# Shaping a nanobody against ribosomal protein bS6

The target is bS6, a protein of the small ribosomal subunit, from Pseudomonadota.

Target sequence: MNYYEHTYIASQSLNNKDLSDLHQKIEDLIKKNKGKIEKKENWGLRQLAYPIKNFKKGYYTNLYFSGEPVIVQELEKIERIDANILRFMTIKIKNVPEENSELVLKEDNK

Starting nanobody: QVQLVESGGGLVQAGGSLRLSCTASGYVSNLYKMAWYRQAPGKERELVAAITMMFILLYADSVKGRFTISRDNTKNTVSLQMDSLKPEDTAVYYCNAKVYDSETEEYSDFWGQGTQVTVSS

Co-folded model of the target and the binder:
Amino acid sequence: MNYYEHTYIASQSLNNKDLSDLHQKIEDLIKKNKGKIEKKENWGLRQLAYPIKNFKKGYYTNLYFSGEPVIVQELEKIERIDANILRFMTIKIKNVPEENSELVLKEDNK
Amino acid sequence: QVQLVESGGGLVQAGGSLRLSCTASGYVSNLYKMAWYRQAPGKERELVAAITMMFILLYADSVKGRFTISRDNTKNTVSLQMDSLKPEDTAVYYCNAKVYDSETEEYSDFWGQGTQVTVSS
């Protein structure tokens, strides 16, 4: 079983609907290619280390998914050309971490 | 094995500045995240700032706008510029590195010994 950690940064200019549509597009691509989303982490709107396309902030999302390596190729193809994706990265991992990242926004005071 | 060497701590008056530096030594090619944590007496260790290989930044709310983390991947070095220091910033500051091991496909955390920062009023 192949596991991946995929992080992407969306433009700060997106409204809630556009951001939701972007997330759905990415998640649907993973599922369409027989992948399974194991964990989703919303890291929120955060400062960039340096401006990208004149944006100083971006919406960070971290996904853990399982599936075939082709999923990574397809994800990066669509993200590379999407004007609303500022940056992305994928790393192959042995296991999905049980603990949430320190970067996760706390839900409802959790 | 990864060893982290911190430098730059010391005593400074409130309103002053310090720059911490941390270099990862050993044969490490896949530093995923480097971070600064701090621990004051009687308190839990807390994250101060972090930066990943994608240059994703995280700052604790208490240091935003005053502290700046930067990373040089070619030298495996992270720096923390601390400006407008306050007495409540007094703590031992620890460097942390999360390293990806491609053989095991797992992350491992490494810690420095810590460097004292003392901010006098």

The nanobody starts out lying against the target's strands. Its CDR2 loop covers a patch that includes the target's Ala49, Tyr60 and Met89, while CDR3 runs along Ile91 to Lys94. CDR1 and the framework add polar contacts to the target's Glu5 and Glu102.

Numbering is sequential along each chain, and every substitution is in the nanobody. All structures and binding effects here are predicted by computer, and none is measured.

## 1. Positions 32, 56, 100 and 106

Problem: Tyr32 hydrogen-bonds to the target's Glu5, Ile56 touches its Tyr60, Tyr100 its Ile91 and Lys92, and Glu106 pairs with its Lys94. Would Tyr32 to Glu, Ile56 to Arg, Tyr100 to Ile and Glu106 to Asp give a better predicted binder?

Solution: No, a worse one, with no reliable pose. Placing an acid near the target's Glu5 is one possible cause.

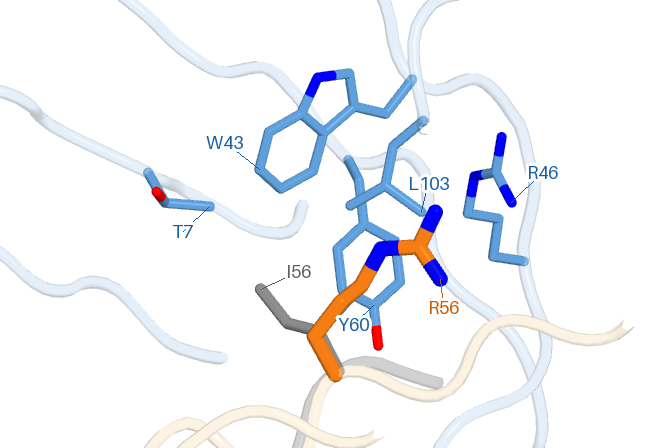
Ile56 to Arg, overlaid on the earlier pose near the target's Trp43, Arg46 and Tyr60, with the old side chain gray, the new one orange and target residues blue. Each close-up shows one of several predicted models, with close polar atoms joined by dashes; a bond that most other predictions lack is treated as absent in the text.

## 2. Positions 33, 54 and 56

Problem: Lys33 pairs with the target's Glu102, Met54 nestles against its Thr7 and Arg87 to Met89, and Ile56 meets its Tyr60. Is predicted binding gained or reduced with Lys33 to Arg, Met54 to Leu and Ile56 to Tyr?

Solution: Reduced. The placement is too uncertain to show which substitution is responsible.

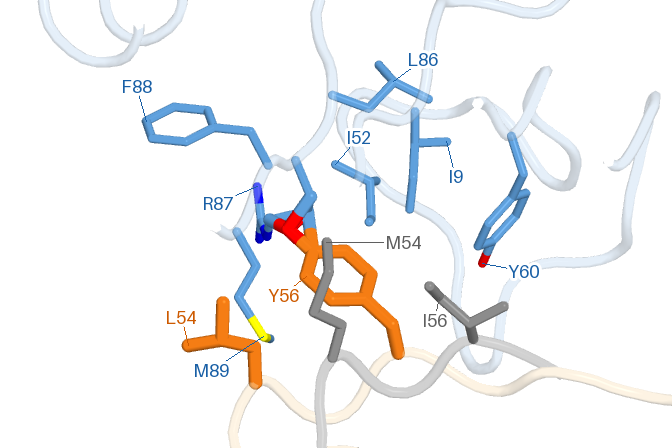
Met54 to Leu and Ile56 to Tyr by the target's Ile9, Tyr60 and Met89.

## 3. Positions 55 and 105

Problem: Phe55 rests on the target's Ala49 and Tyr50. Glu105 lies along its Lys92 to Lys94, forming a salt bridge with Lys92. What would you anticipate from Phe55 to Met and Glu105 to Asp?

Solution: A predicted decline, without a dependable pose. The shorter Asp may cover that target stretch poorly.

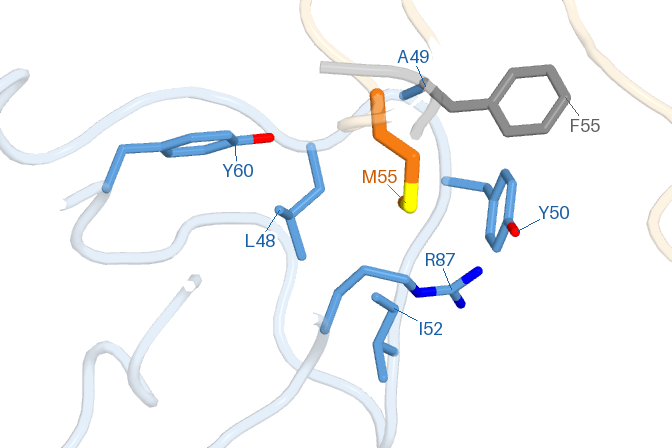
Phe55 to Met by the target's Ala49 and Tyr50.

## 4. Positions 57, 104 and 107

Problem: Leu57 contacts the target's Gln47 to Ala49, Thr104 grazes its Lys94, and Tyr107 touches its Glu5 and Ile93. True or false: Leu57 to Tyr, Thr104 to Glu and Tyr107 to Arg strengthen predicted binding.

Solution: False; it weakens. No convincing complex emerges to explain why.

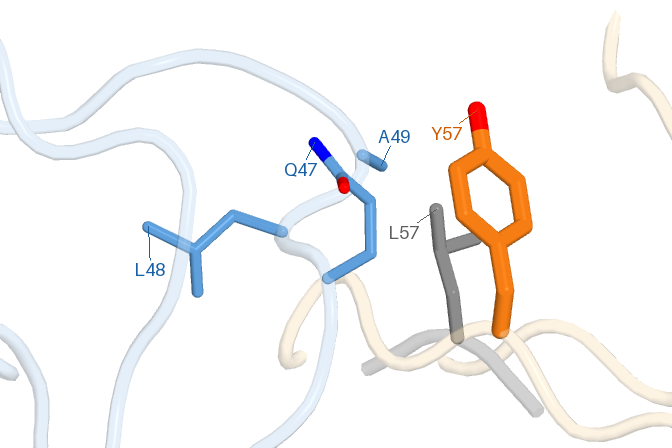
Leu57 to Tyr by the target's Gln47, Leu48 and Ala49.

## 5. Positions 56 and 104

Problem: Ile56 leans on the target's Tyr60, and Thr104 brushes its Lys94. With Ile56 to Phe and Thr104 to Ala, does the mutant retain, exceed or fall short of the starting design's predicted binding?

Solution: It falls short, and its pose is unresolved. Like Arg and Tyr, Phe may be too bulky for position 56.

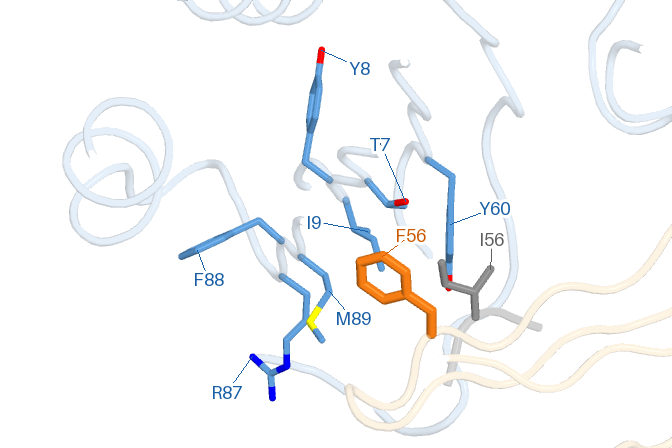
Ile56 to Phe by the target's Ile9 and Tyr60.

## 6. Positions 56 and 105

Problem: Ile56 touches the target's Tyr60, and Glu105 follows its Lys92 to Lys94. Are Ile56 to Val and Glu105 to Tyr likely to hurt the interaction?

Solution: No, they are predicted to help, and both carry forward. Val56 reaches the target's Ile9 and Arg46 as well as Tyr60, suggesting that a smaller hydrophobic group seats better. Tyr105 gives up the salt bridge but keeps the packing and a backbone hydrogen bond to the target's Lys94.

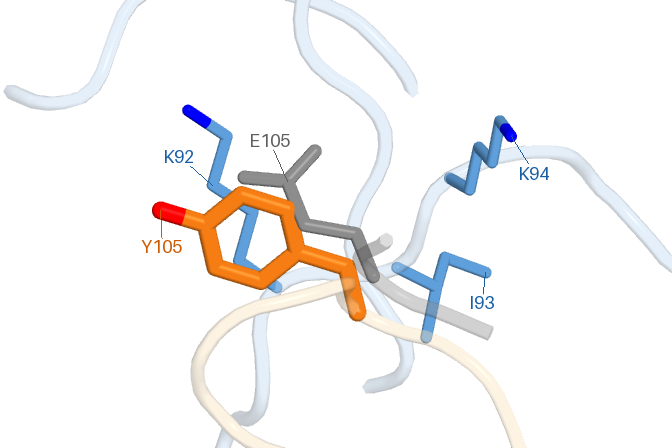
Glu105 to Tyr along the target's Lys92, Ile93 and Lys94.

## 7. Positions 53, 107 and 108

Problem: Met53 contacts the target's Met89, and Tyr107 its Glu5, Ile91 and Ile93. Ser108 has no lasting contact. Would Met53 to Ser, Tyr107 to Leu and Ser108 to Thr improve predicted binding over the best design so far?

Solution: Yes, and all three stay. Ser53 only skims the target's Met89, and neither Leu107 nor Thr108 holds a contact, so the contacts don't explain the gain.

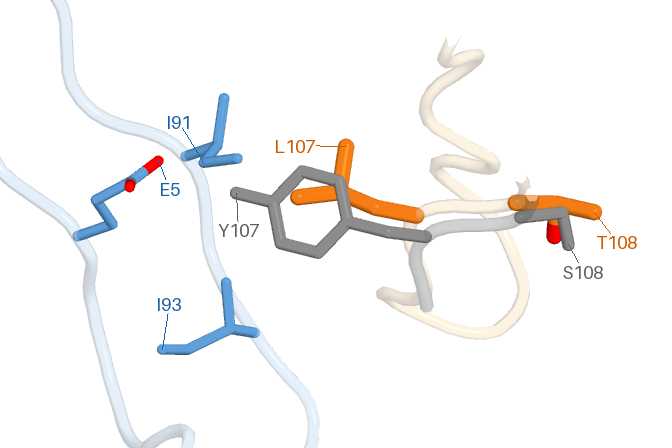
Tyr107 to Leu and Ser108 to Thr near the target's Glu5, Ile91 and Ile93.

## 8. Positions 52, 54 and 55

Problem: Thr52 grazes the target's Tyr60, Met54 sits among its Thr7, Ile9 and Arg87 to Met89, and Phe55 meets its Ala49, Tyr50 and Arg87. Is predicted binding gained or reduced with Thr52 to Leu, Met54 to Leu and Phe55 to Gly?

Solution: Reduced. Leu52 finds the target's Leu103 and Leu54 keeps the methionine's partners, but Gly55 makes little contact and the nanobody's Tyr37 stops packing against the target's Glu102. No single culprit stands out.

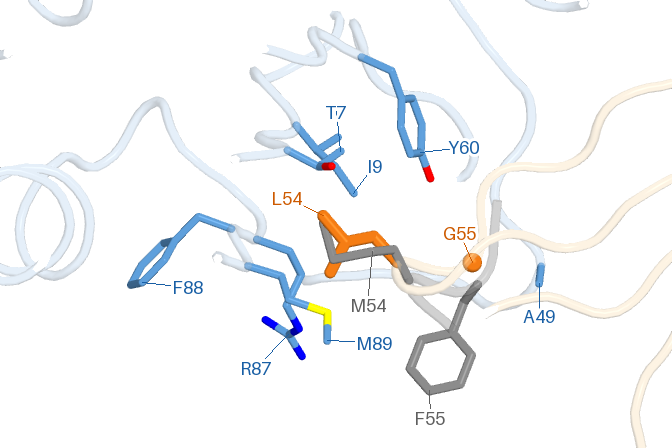
Met54 to Leu and Phe55 to Gly near the target's Ala49, Tyr60 and Met89.

## 9. Positions 54 and 103

Problem: Met54 occupies that same target pocket, while the nanobody's Glu103 has no steady partner. What would you anticipate from Met54 to Leu and Glu103 to Arg?

Solution: A predicted decline. Arg103 also finds no partner, and Leu54 loses the target's Arg87 and Phe88. Leucine kept those contacts in mutant 8, yet every mutant carrying it fares worse, hinting that flexible, unbranched methionine fits better.

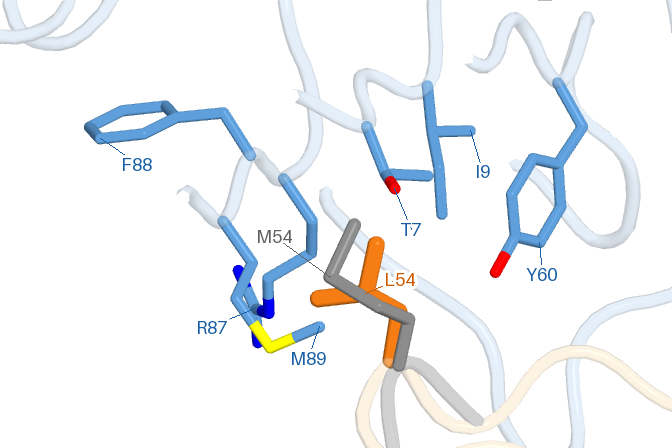
Met54 to Leu by the target's Thr7, Ile9, Arg87, Phe88 and Met89.

## 10. Positions 50, 54 and 105

Problem: The nanobody's Ala50 has no stable contact, Met54 fills its pocket, and Tyr105 covers the target's Lys92 to Lys94. True or false: Ala50 to Val, Met54 to Phe and Tyr105 to Asp strengthen predicted binding.

Solution: False; it weakens greatly, and no trustworthy pose remains. A rigid ring may crowd the pocket, and Asp offers little packing surface.

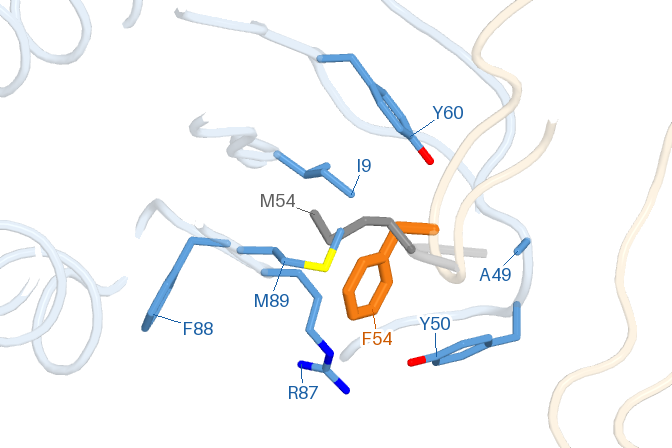
Met54 to Phe by the target's Ile9, Arg87, Phe88 and Met89.

## 11. Positions 32, 33, 55 and 58

Problem: Tyr32 hydrogen-bonds to the target's Glu5, Lys33 brushes its Glu102, Phe55 meets its Ala49, Tyr50 and Arg87, and Leu58 its Arg46 and Leu103. With Tyr32 to Phe, Lys33 to Asp, Phe55 to Ile and Leu58 to Ile, is predicted binding retained, raised or lowered?

Solution: Lowered, by a lot. The nanobody shifts. Phe32 lacks the hydroxyl that bonded to the target's Glu5, Asp33 makes no lasting contact, and Tyr37 lets go of the target's Glu102. Those two target acids probably disfavor a nearby Asp.

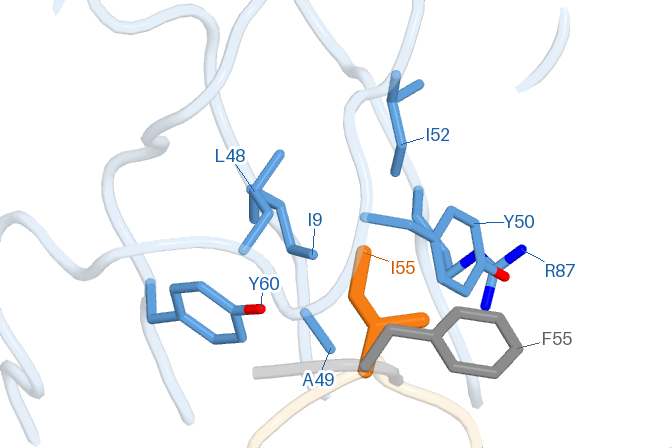
Phe55 to Ile by the target's Leu48, Ala49, Tyr50 and Ile52.

## 12. Positions 52 and 106

Problem: Thr52 skims the target's Tyr60, and Glu106 forms a salt bridge with its Lys94. Are Thr52 to Leu and Glu106 to Ser likely to hurt the interaction?

Solution: Yes, the predicted loss is large, and the pose is uncertain. Removing the salt bridge is a plausible cause.

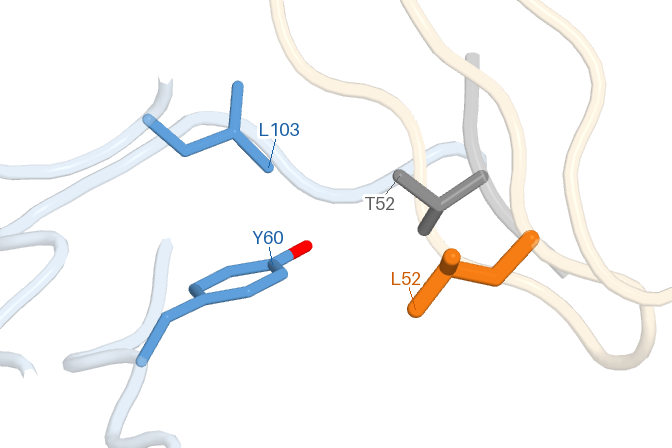
Thr52 to Leu near the target's Tyr60 and Leu103.

## 13. Positions 52, 55, 58 and 102

Problem: Thr52 grazes the target's Tyr60, Phe55 meets its Ala49, Tyr50 and Arg87, and Leu58 its Arg46 and Leu103. Ser102 has no steady partner. Would Thr52 to Leu, Phe55 to Gly, Leu58 to Ala and Ser102 to Pro give a better predicted binder?

Solution: Yes, and all four carry forward. Leu52 packs against the target's Trp43 and Tyr60, and Ala58 against its Trp43 and Arg46. Gly55 keeps a backbone bond to the target's Ala49, Pro102 stays out of contact, and Lys33 gains a salt bridge to the target's Glu5.

Leu52 and Gly55 also appear in the weaker mutant 8, so context matters. Perhaps trimming position 58 makes room for Leu52, or keeping Met54 makes the difference.

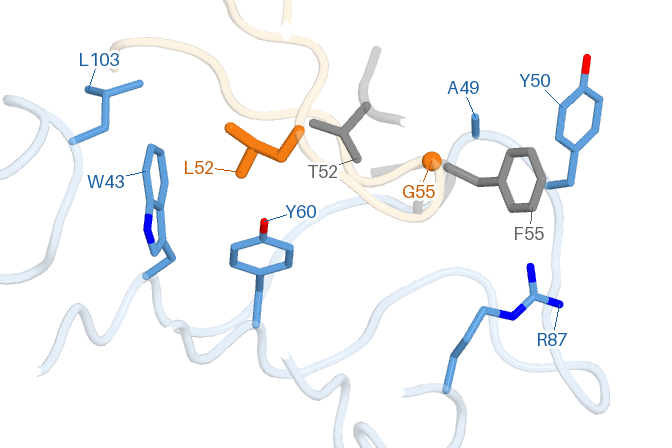
Phe55 to Gly and Thr52 to Leu near the target's Trp43, Ala49 and Tyr60.

## 14. Positions 52, 56 and 58

Problem: Leu52, Val56 and Ala58 together cover the target's Ile9, Trp43, Arg46 and Tyr60. Is predicted binding gained or reduced with Leu52 to Thr, Val56 to Ala and Ala58 to Ser?

Solution: Reduced. The pose moves, the three positions lose the target's Ile9 and Trp43, and Lys33's salt bridge breaks. Smaller or more polar groups seem to underfill this patch.

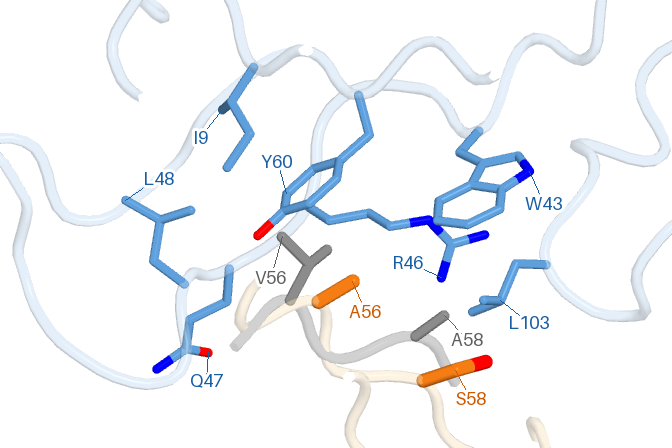
Val56 to Ala and Ala58 to Ser near the target's Ile9, Trp43, Arg46 and Tyr60.

## 15. Positions 52 and 56

Problem: Leu52 touches the target's Trp43 and Tyr60, and Val56 its Ile9, Arg46 and Tyr60. What would you anticipate from Leu52 to Trp and Val56 to Asn?

Solution: A predicted decline. In a shifted pose, Trp52 has no steady contact and Asn56 keeps only the target's Tyr60. Trp may be too large, and Asn too polar.

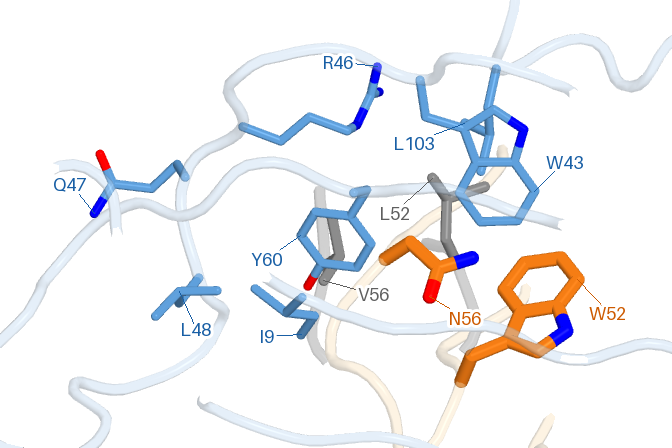
Val56 to Asn and Leu52 to Trp near the target's Ile9, Trp43 and Tyr60.

## 16. Positions 32, 52, 56 and 57

Problem: Tyr32 contacts the target's Glu5, Met89 and Ile91, Leu52 and Val56 flank its Tyr60, and Leu57 meets its Gln47 and Ala49. True or false: Tyr32 to Thr, Leu52 to Phe, Val56 to Ser and Leu57 to Ile strengthen predicted binding.

Solution: False; it drops sharply, leaving no credible pose. Several anchors change together, so the cause can't be isolated.

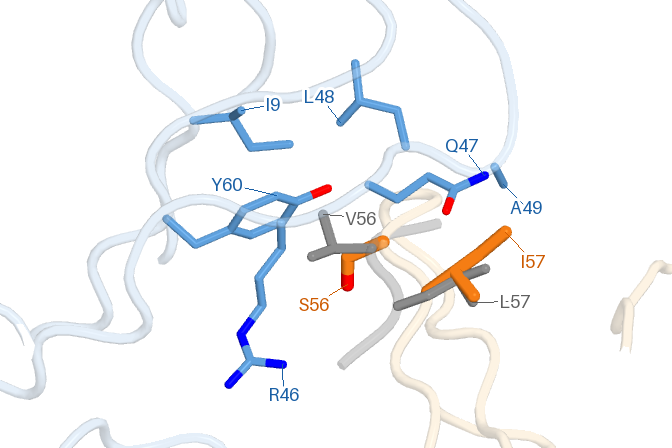
Val56 to Ser and Leu57 to Ile near the target's Gln47, Ala49 and Tyr60.

## 17. Positions 33 and 100

Problem: Lys33 pairs with the target's Glu5, while Tyr100 rests on its Ile91 and bonds to its Lys92 backbone. With Lys33 to Leu and Tyr100 to Gln, does the mutant retain, exceed or fall short of the best design so far in predicted binding?

Solution: It falls short. The nanobody shifts, Gln100 bonds to the target's Thr90 backbone instead, and both Leu33 and Tyr32 are left without a hold on the target's Glu5. The lost charge pair and ring packing probably both contribute.

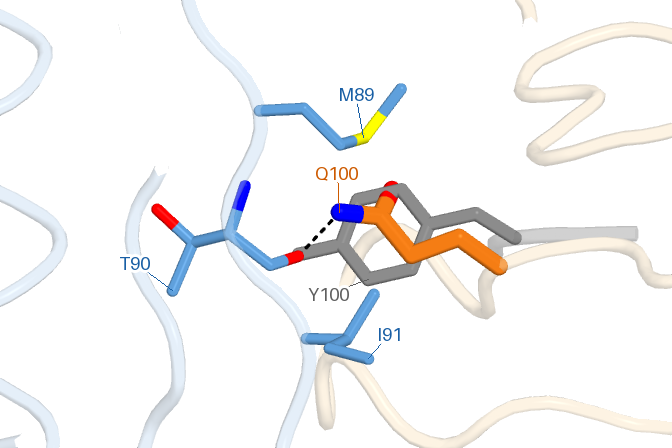
Tyr100 to Gln near the target's Met89, Thr90 and Ile91, with the old binder overlaid on the new pose.

## What this target wants

The best design overall is mutant 13, which includes the substitutions from mutants 6 and 7. It is predicted to bind far better than the start, with a confidently modelled interface.

Final sequence: QVQLVESGGGLVQAGGSLRLSCTASGYVSNLYKMAWYRQAPGKERELVAAILSMGVLAYADSVKGRFTISRDNTKNTVSLQMDSLKPEDTAVYYCNAKVYDPETYELTDFWGQGTQVTVSS

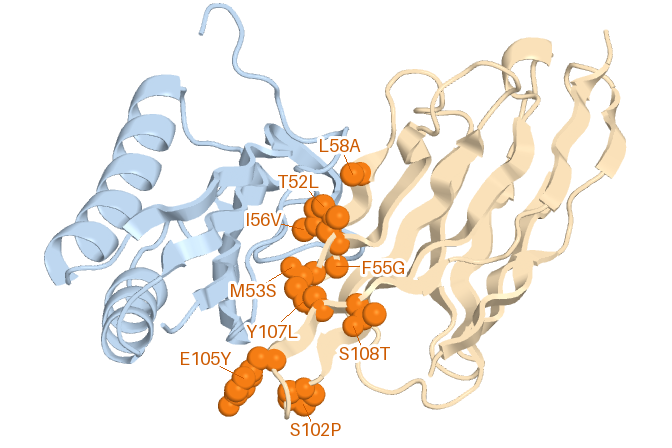
The whole final complex, with the target pale blue, the nanobody pale orange and side chains that differ from the start as orange spheres.

Because substitutions came in groups, preferences at single positions are inferences. In CDR2, the predictions favor modest hydrophobic side chains: Met54 among the target's Thr7, Ile9 and Arg87 to Met89, and Leu52, Val56 and Ala58 across its Trp43, Arg46 and Tyr60. Ser53 hydrogen-bonds to the target's Tyr60, while Gly55 and Leu57 bond backbone to backbone with its Ala49 and Gln47.

In CDR1, they favor Tyr32's hydroxyl and Lys33's positive charge facing the target's Glu5. In CDR3, they favor Tyr100, Tyr105 and Leu107 packing along the target's Ile91 to Lys94, with Glu106 pairing with that lysine.

The predictions argue against acids at nanobody positions 32 and 33, rings at 52, replacing Met54, bulky or polar groups at 56, Asp at 105 and shortening Glu106.